Mutating a minibinder against RsfS

The target was the bacterial ribosomal silencing factor RsfS.

Target sequence: MISKELADVVVDALHEMKGQSVVCIDVNKLTEITDYMVIVTGTSSTHLKALADEVITKVKEAGGRVNGMEGRMQAEWILVDLGGVVVHIMLAPVRALYNLEDLWNFASESESQEDKKAAAGAAGDEEK

Starting binder sequence: SNEELLQLFRGLYRKARAARDELVRRLEAGEAGEEEDEVRELIAAFERLMVAFAQIIRKLEAQ

Here is the predicted structure of the unmutated complex.
Amino acid sequence: MISKELADVVVDALHEMKGQSVVCIDVNKLTEITDYMVIVTGTSSTHLKALADEVITKVKEAGGRVNGMEGRMQAEWILVDLGGVVVHIMLAPVRALYNLEDLWNFASESESQEDKKAAAGAAGDEEK
Amino acid sequence: SNEELLQLFRGLYRKARAARDELVRRLEAGEAGEEEDEVRELIAAFERLMVAFAQIIRKLEAQ
């Protein structure tokens, strides 16, 4: 299965399970770890687990392979490695703030029109 | 657009670092309980993600 087809299976599964703000990015020329990154927000730990499980089920039904999954027990940010696609399933920012204190005080999608990614100014933290 | 992708990946980098730092704090404080091995694996996964996000950010900045 080619990576684009795999990414499409994943995106469809996430939409069926009502994942929020699904983003699929071709990163083939940006990193060597995978071809696509798919990012989705869920509303609760139970929802994150359901999203991850649906992705795994649909990928296996389509004949794809699941290389691994991390973070399902904590269910705050679940990672699913499918080889050509890596899926990031994260709690809504508001809920993550309550679990991790004031981690990023509200960059929720209800404020997506306002750009608060002013935190971009901290991008020089690791120049290497 | 590159600018939108840069903002996204810079935000993801910060979130991953904060999540990793909080997991480390829980581990060092003895708050992981019986999930200690899973927490260590998740820390390692976030550290790998931070490297990948940094690579993506650098490539996007070079465009």
């Amino acid at each position: 299965m080619i990576s684009k087809e795999l990414a499409d299976v994943v995106v469809d599964a996430l939409h069926e399970m009502k994942g929020q703000s699904v983003v699929c990015i071709d990163v083939n020329k940006l990193t060597e770890i995978t071809d696509y990154m798919v990012i989705v927000t869920g509303t609760s730990s139970t929802h994150l687990k359901a999203l991850a499980d649906e992705v795994i089920t649909k990928v296996k039904e389509a004949g794809g392979r699941v290389n691994g999954m991390e973070g399902r027990m904590q269910a705050e940010w679940i990672l699913v490695d499918l080889g050509g696609v890596v899926v990031h399933i994260m709690l809504a920012p508001v809920r993550a703030l309550y679990n991790l204190e004031d981690l990023w005080n509200f960059a929720s999608e209800s404020e997506s029109q306002e750009d608060k990614k002013a935190a971009a100014g901290a991008a020089g933290d690791e120049e290497k | 657009s590159n600018e939108e992708l840069l903002q996204l990946f810079r935000g993801l980098y910060r979130k991953a670092r904060a999540a990793r730092d909080e997991l480390v704090r829980r581990l060092e404080a003895g708050e992981a309980g019986e999930e200690e091995d899973e927490v260590r694996e998740l820390i390692a996964a976030f550290e790998r993600l931070m490297v990948a996000f940094a690579q993506i950010i650098r490539k996007l900045e070079a465009q």

All structures and outcomes here were predicted by computer rather than measured, and real binding may differ.

Trial 1. The binder carrying L12W and R14M, both in its first helix, was expected to bind less tightly than the starting design. One mutation enlarged a hydrophobic side chain and the other removed a positive charge. Neither binder could be placed reliably on the target, so no contacts explained the result, and the start remained the working design.

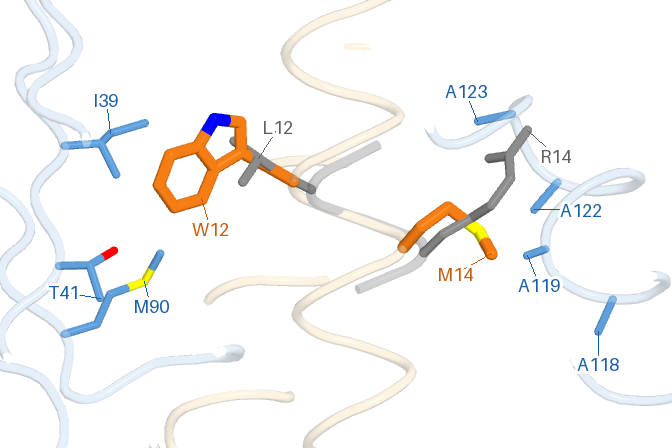
L12W and R14M near target I39, T41 and M90, with the old binder overlaid on the new pose, old side chains in gray, new ones in orange and target residues in blue. Here and below, any dashes link polar atoms that lie close in one sampled model; the text follows the consensus of the predictions, so the two can differ.

Trial 2. With E38L in the second helix, the prediction left the working design as the better binder. An acidic side chain had become hydrophobic, but the pose was uncertain both before and after, which left the reason open.

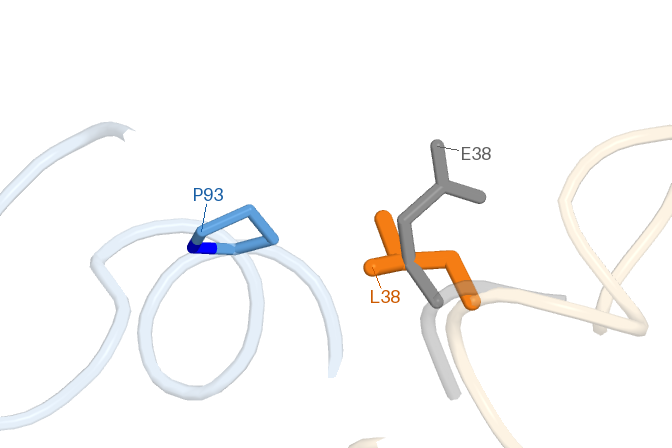
E38L and target P93, with the old binder overlaid on the new pose.

Trial 3. Next came K15A, in the first helix: a large predicted improvement on the working design. The binder now took a well-defined position, with A15 nestled against target W77, Y98 and L100. A long, charged lysine was probably hard to accommodate among these aromatic and aliphatic side chains, whereas alanine's methyl group could let the helix lie close. K15A was carried forward.

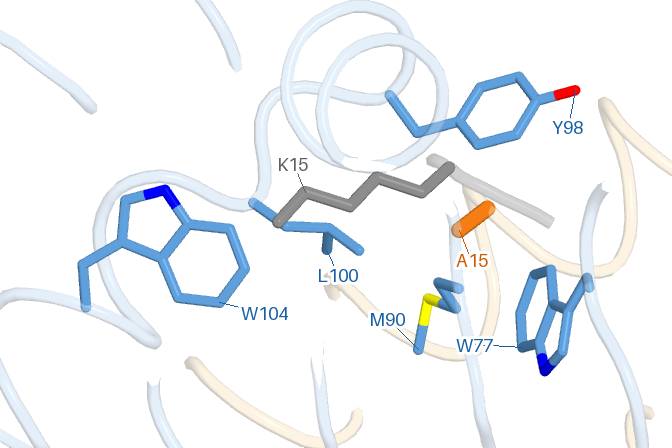
K15A among target W77, M90, Y98, L100 and W104.

Trial 4. The E38I variant was predicted to bind far less tightly than the working design. Binder E38 had only grazed target M73 and Q74, yet with isoleucine there was no longer a dependable pose. Such light contacts did not account for so large a loss, though the position may have needed a polar side chain. The mutation was dropped.

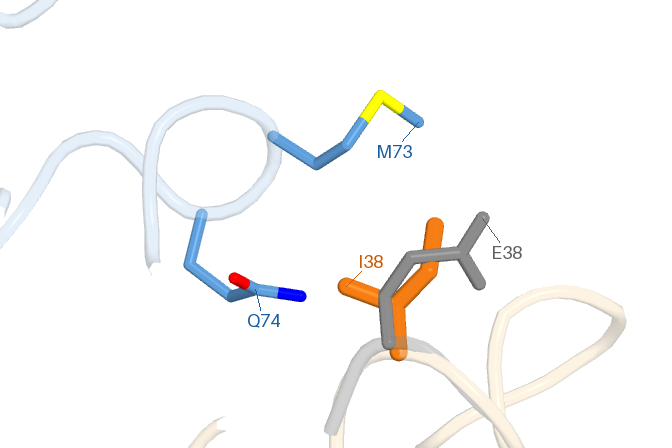
E38I beside target M73 and Q74, with the variant overlaid on the earlier pose.

Trial 5. When R17Y and F46L went in together, the working design remained by far the better predicted binder. Position 17, in the first helix, made no lasting target contact as either residue. In the second helix, F46 had rested against target W77 and L79, while leucine reached only W77. The binder shifted, and although its E38 gained target M73, its E4, L8 and A18 parted from target F106, L103 and Y98, respectively. Losing the broad phenyl ring was a plausible cause, but the two mutations were not tested separately.

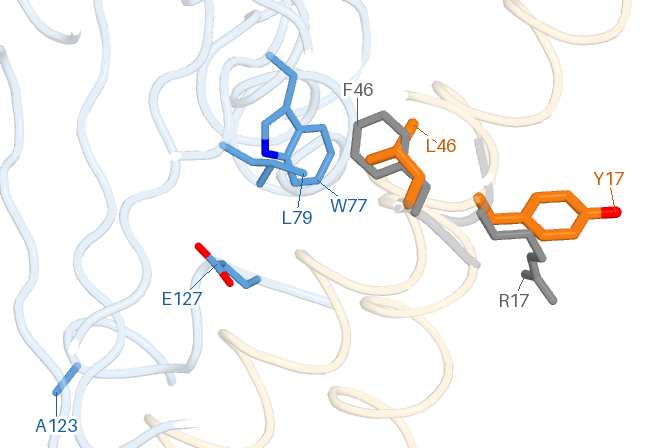
F46L and R17Y, shown with target W77, L79, A123 and E127.

Trial 6. Then came F46Y alone: a large computed regression from the working design. Like leucine, tyrosine kept target W77 and lost L79. As the pose moved, binder E38 met target M73, but binder A15 left target L100 and binder E35 lost its hydrogen bond to target Q74. Taken together, the two replacements suggested that this hydrophobic patch suited the particular shape of phenylalanine, with leucine too small and tyrosine's hydroxyl too bulky or polar.

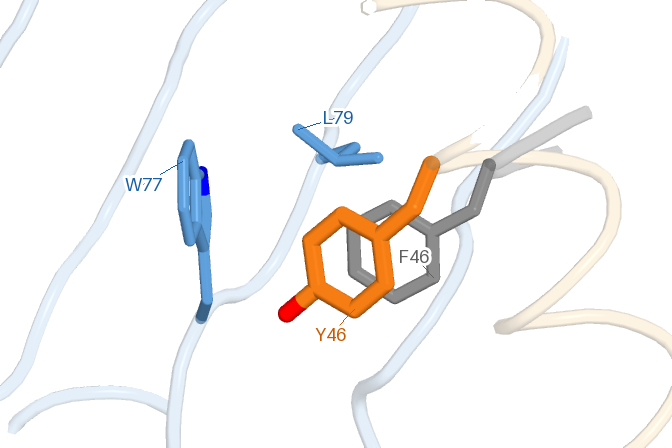
F46Y beside target W77 and L79.

Trial 7. The L42A variant was expected to bind much more weakly than the working design. From the second helix, L42 had covered target E70, G71 and Q74, whereas alanine only just reached E70. The binder moved, separating its E4, L8 and A15 from target F106, L103 and L100, respectively. Leucine's bulk apparently helped seat the helix, since even polar residues and glycine offer backbone and carbon atoms to lean on.

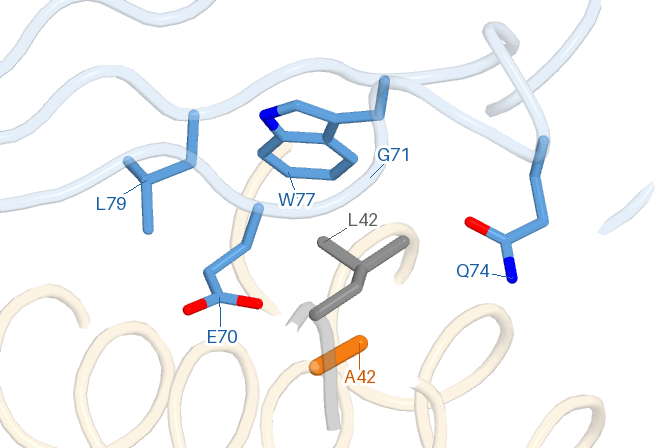
L42A with target E70, G71, Q74, W77 and L79.

Trial 8. With E4M, near the start of the first helix, the working design was still predicted to be the better binder. Glutamate and methionine both lay against target F106. A hydrophobic side chain might have seemed the natural partner for that ring, but it brought no new contact, and the contacts did not explain the decline.

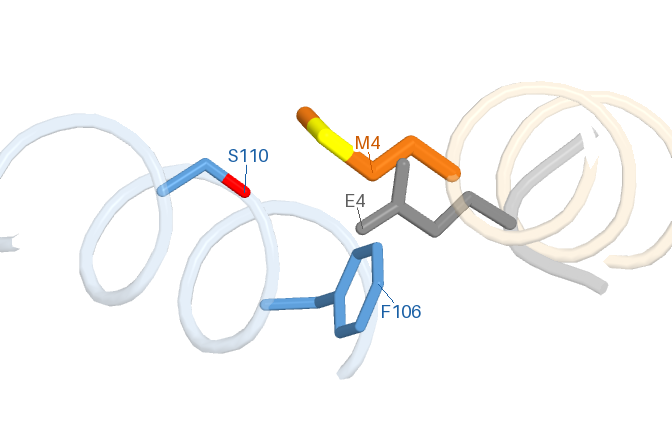
E4M near target F106 and S110.

Trial 9. The next entry paired E4D with E41R: a predicted improvement on the working design. In the second helix, E41 had held a negative charge close to target E70, and arginine turned that likely repulsion into a salt bridge. The shorter D4 gave up the contact with target F106, and binder A19 left target Y98 as the pose adjusted. The charge reversal was the more obvious chemical explanation, though no variant isolated it. Both mutations joined K15A in the working design.

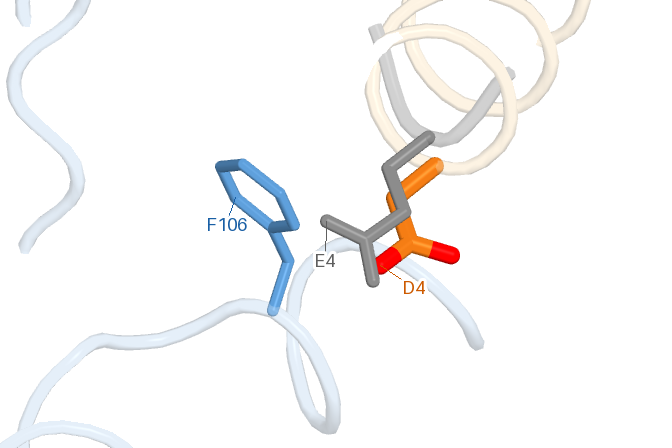
E4D and target F106.

Trial 10. The variant with G11L and R41Y was predicted to bind far less tightly than the working design. In the first helix, G11 had brushed target L100, and leucine merely brushed L103 instead as the binder shifted. Tyrosine at position 41 gave up the salt bridge and scarcely met target E70. That fitted a preference for positive charge there, although the added bulk at position 11 could also have contributed.

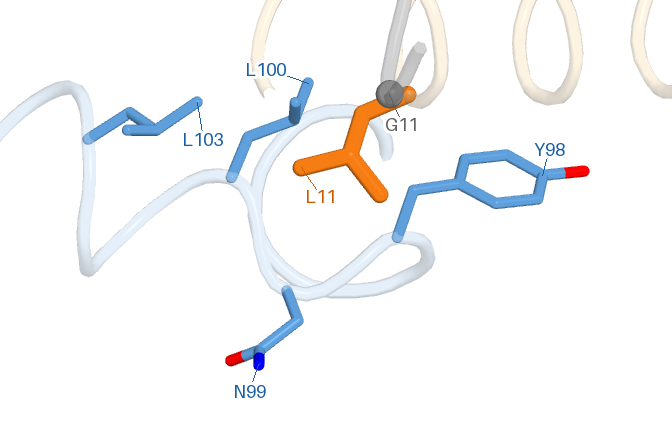
G11L near target Y98, N99, L100 and L103.

Trial 11. Once A15I was made, the prediction strongly favored the working design. Binder A15 had sat against target W77 and Y98, while isoleucine kept W77 but met L97 in place of Y98. The pose changed, breaking the salt bridge from binder R41 to target E70. With both lysine and isoleucine faring much worse than alanine, the likeliest reading was that this position needed a small side chain, and that being hydrophobic was not enough.

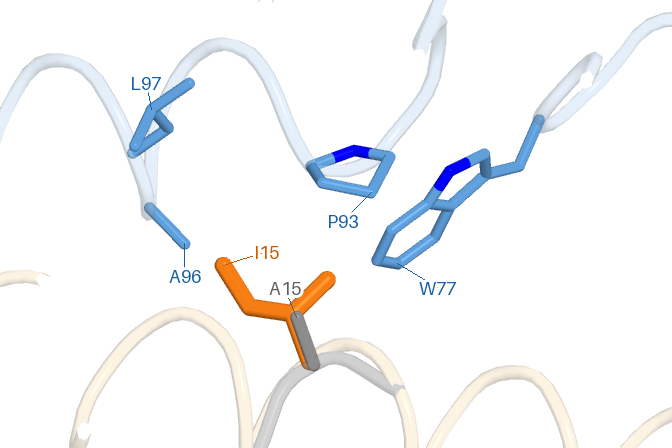
A15I with target W77, P93, A96 and L97, the old binder overlaid on the new pose.

Trial 12. Next were L5F and L60G, near opposite ends of the binder's sequence: a large predicted step back from the working design. L5 had touched target I25 and L60 had touched target L30, but the variant could not be placed with any certainty. Phenylalanine may have crowded its site, while glycine removed a hydrophobic side chain and may have loosened the second helix. Their separate effects remained unknown.

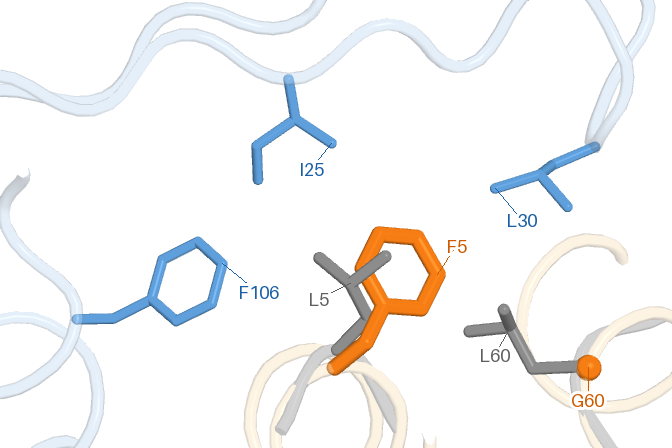
L5F and L60G with target I25, L30 and F106, the variant overlaid on the earlier pose.

Trial 13. The E38L variant, now made from the current working design, was expected to bind much less tightly than that design. Binder E38 had both leaned on target M73 and hydrogen-bonded to its backbone. Leucine preserved the packing but could not supply that bond, and the binder moved. The lost bond may have mattered here, but hydrophobic replacements had also fared worse when no such bond was seen, suggesting a broader preference for a polar or acidic residue.

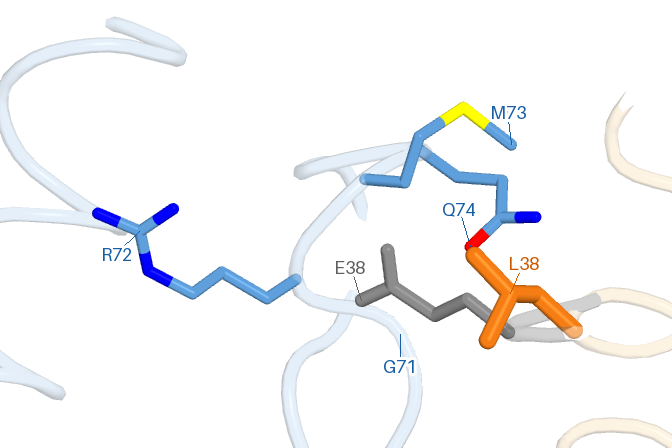
E38L beside target G71, R72, M73 and Q74.

Trial 14. With L49S in the second helix, the working design was predicted to be outperformed. Leucine had pressed against target L79 and H88, which serine only skimmed. The binder resettled, however, bringing its V51 onto target I33 and its Q55 onto target T31. The smaller residue may have let the helix settle more favorably, trading local packing for contacts farther along. L49S was carried forward.

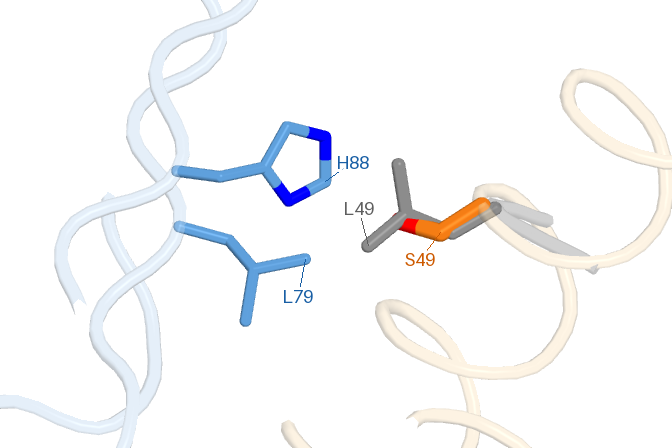
L49S near target L79 and H88, with the old binder overlaid on the new pose.

Trial 15. Then came L5I, in the first helix: essentially no predicted change from the working design. Isoleucine lost leucine's contact with target I25, while a shift in pose brought binder L12 against target I39. The loss and gain may have offset each other, and the working design kept L5.

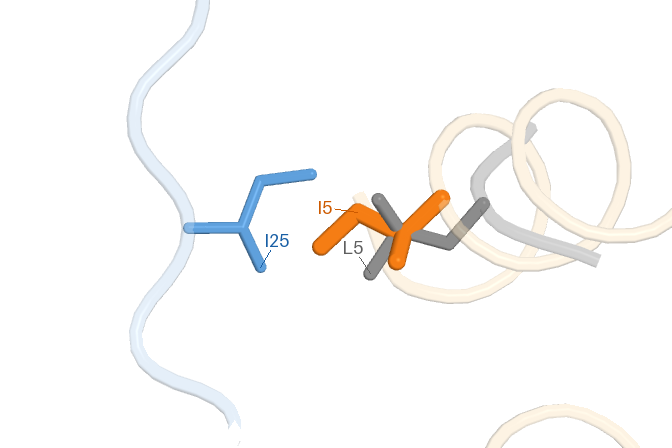
L5I and target I25.

Trial 16. The F53Y variant was predicted to bind far less tightly than the working design. In the second helix, F53 had lain against target M37 and H88. Tyrosine retained both and added a hydrogen bond to H88, with a change of pose, so the contacts alone did not explain the loss. Perhaps accommodating the hydroxyl and stripping away its water cost more than the new bond returned. F53 stayed.

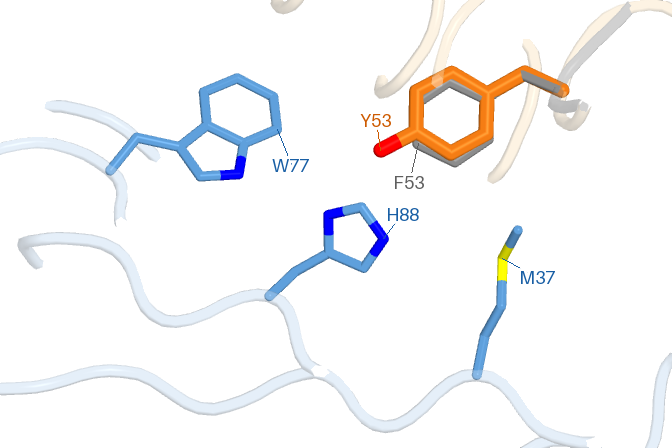
F53Y with target M37, W77 and H88, the old binder overlaid on the new pose.

The best design overall was the one from trial 14, carrying E4D, K15A, E41R and L49S. It was predicted to bind far better than the start, and its interface was modelled with confidence.

Final binder sequence: SNEDLLQLFRGLYRAARAARDELVRRLEAGEAGEEEDEVRRLIAAFERSMVAFAQIIRKLEAQ

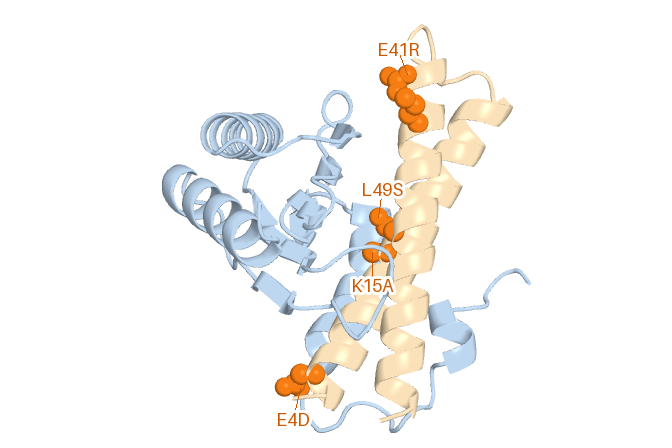
The whole final complex, with the target in pale blue, the binder in pale orange and the side chains changed by E4D, K15A, E41R and L49S as orange spheres.

The predictions favored a largely hydrophobic face spread over both binder helices. On the first, L5 and F9 met target I25, F9 also met target M37, L12 met target M90, and A15 and A16 lay against target W77. On the second, L42 covered target E70, G71 and Q74, F46 met target W77 and L79, and F53 met target M37 and H88. Farther along, binder V51, A52, Q55, I56, K59 and L60 lined the target loop from V27 to I33, with Q55 hydrogen-bonded to target T31.

Size appeared to matter at particular binder positions. The clearest preference was for a small alanine at 15, and the predictions also favored serine over leucine at 49, leucine's bulk at 42, and phenylalanine at 46 and 53. Among charged residues, they favored glutamate at 38 beside target M73 and, on the evidence of paired mutations, arginine at 41 opposite target E70. They argued against larger side chains at 15, hydrophobic replacements at 38, methionine at 4, trimming 42 to alanine, and adding a hydroxyl at 46 or 53, even where that hydroxyl made a new hydrogen bond.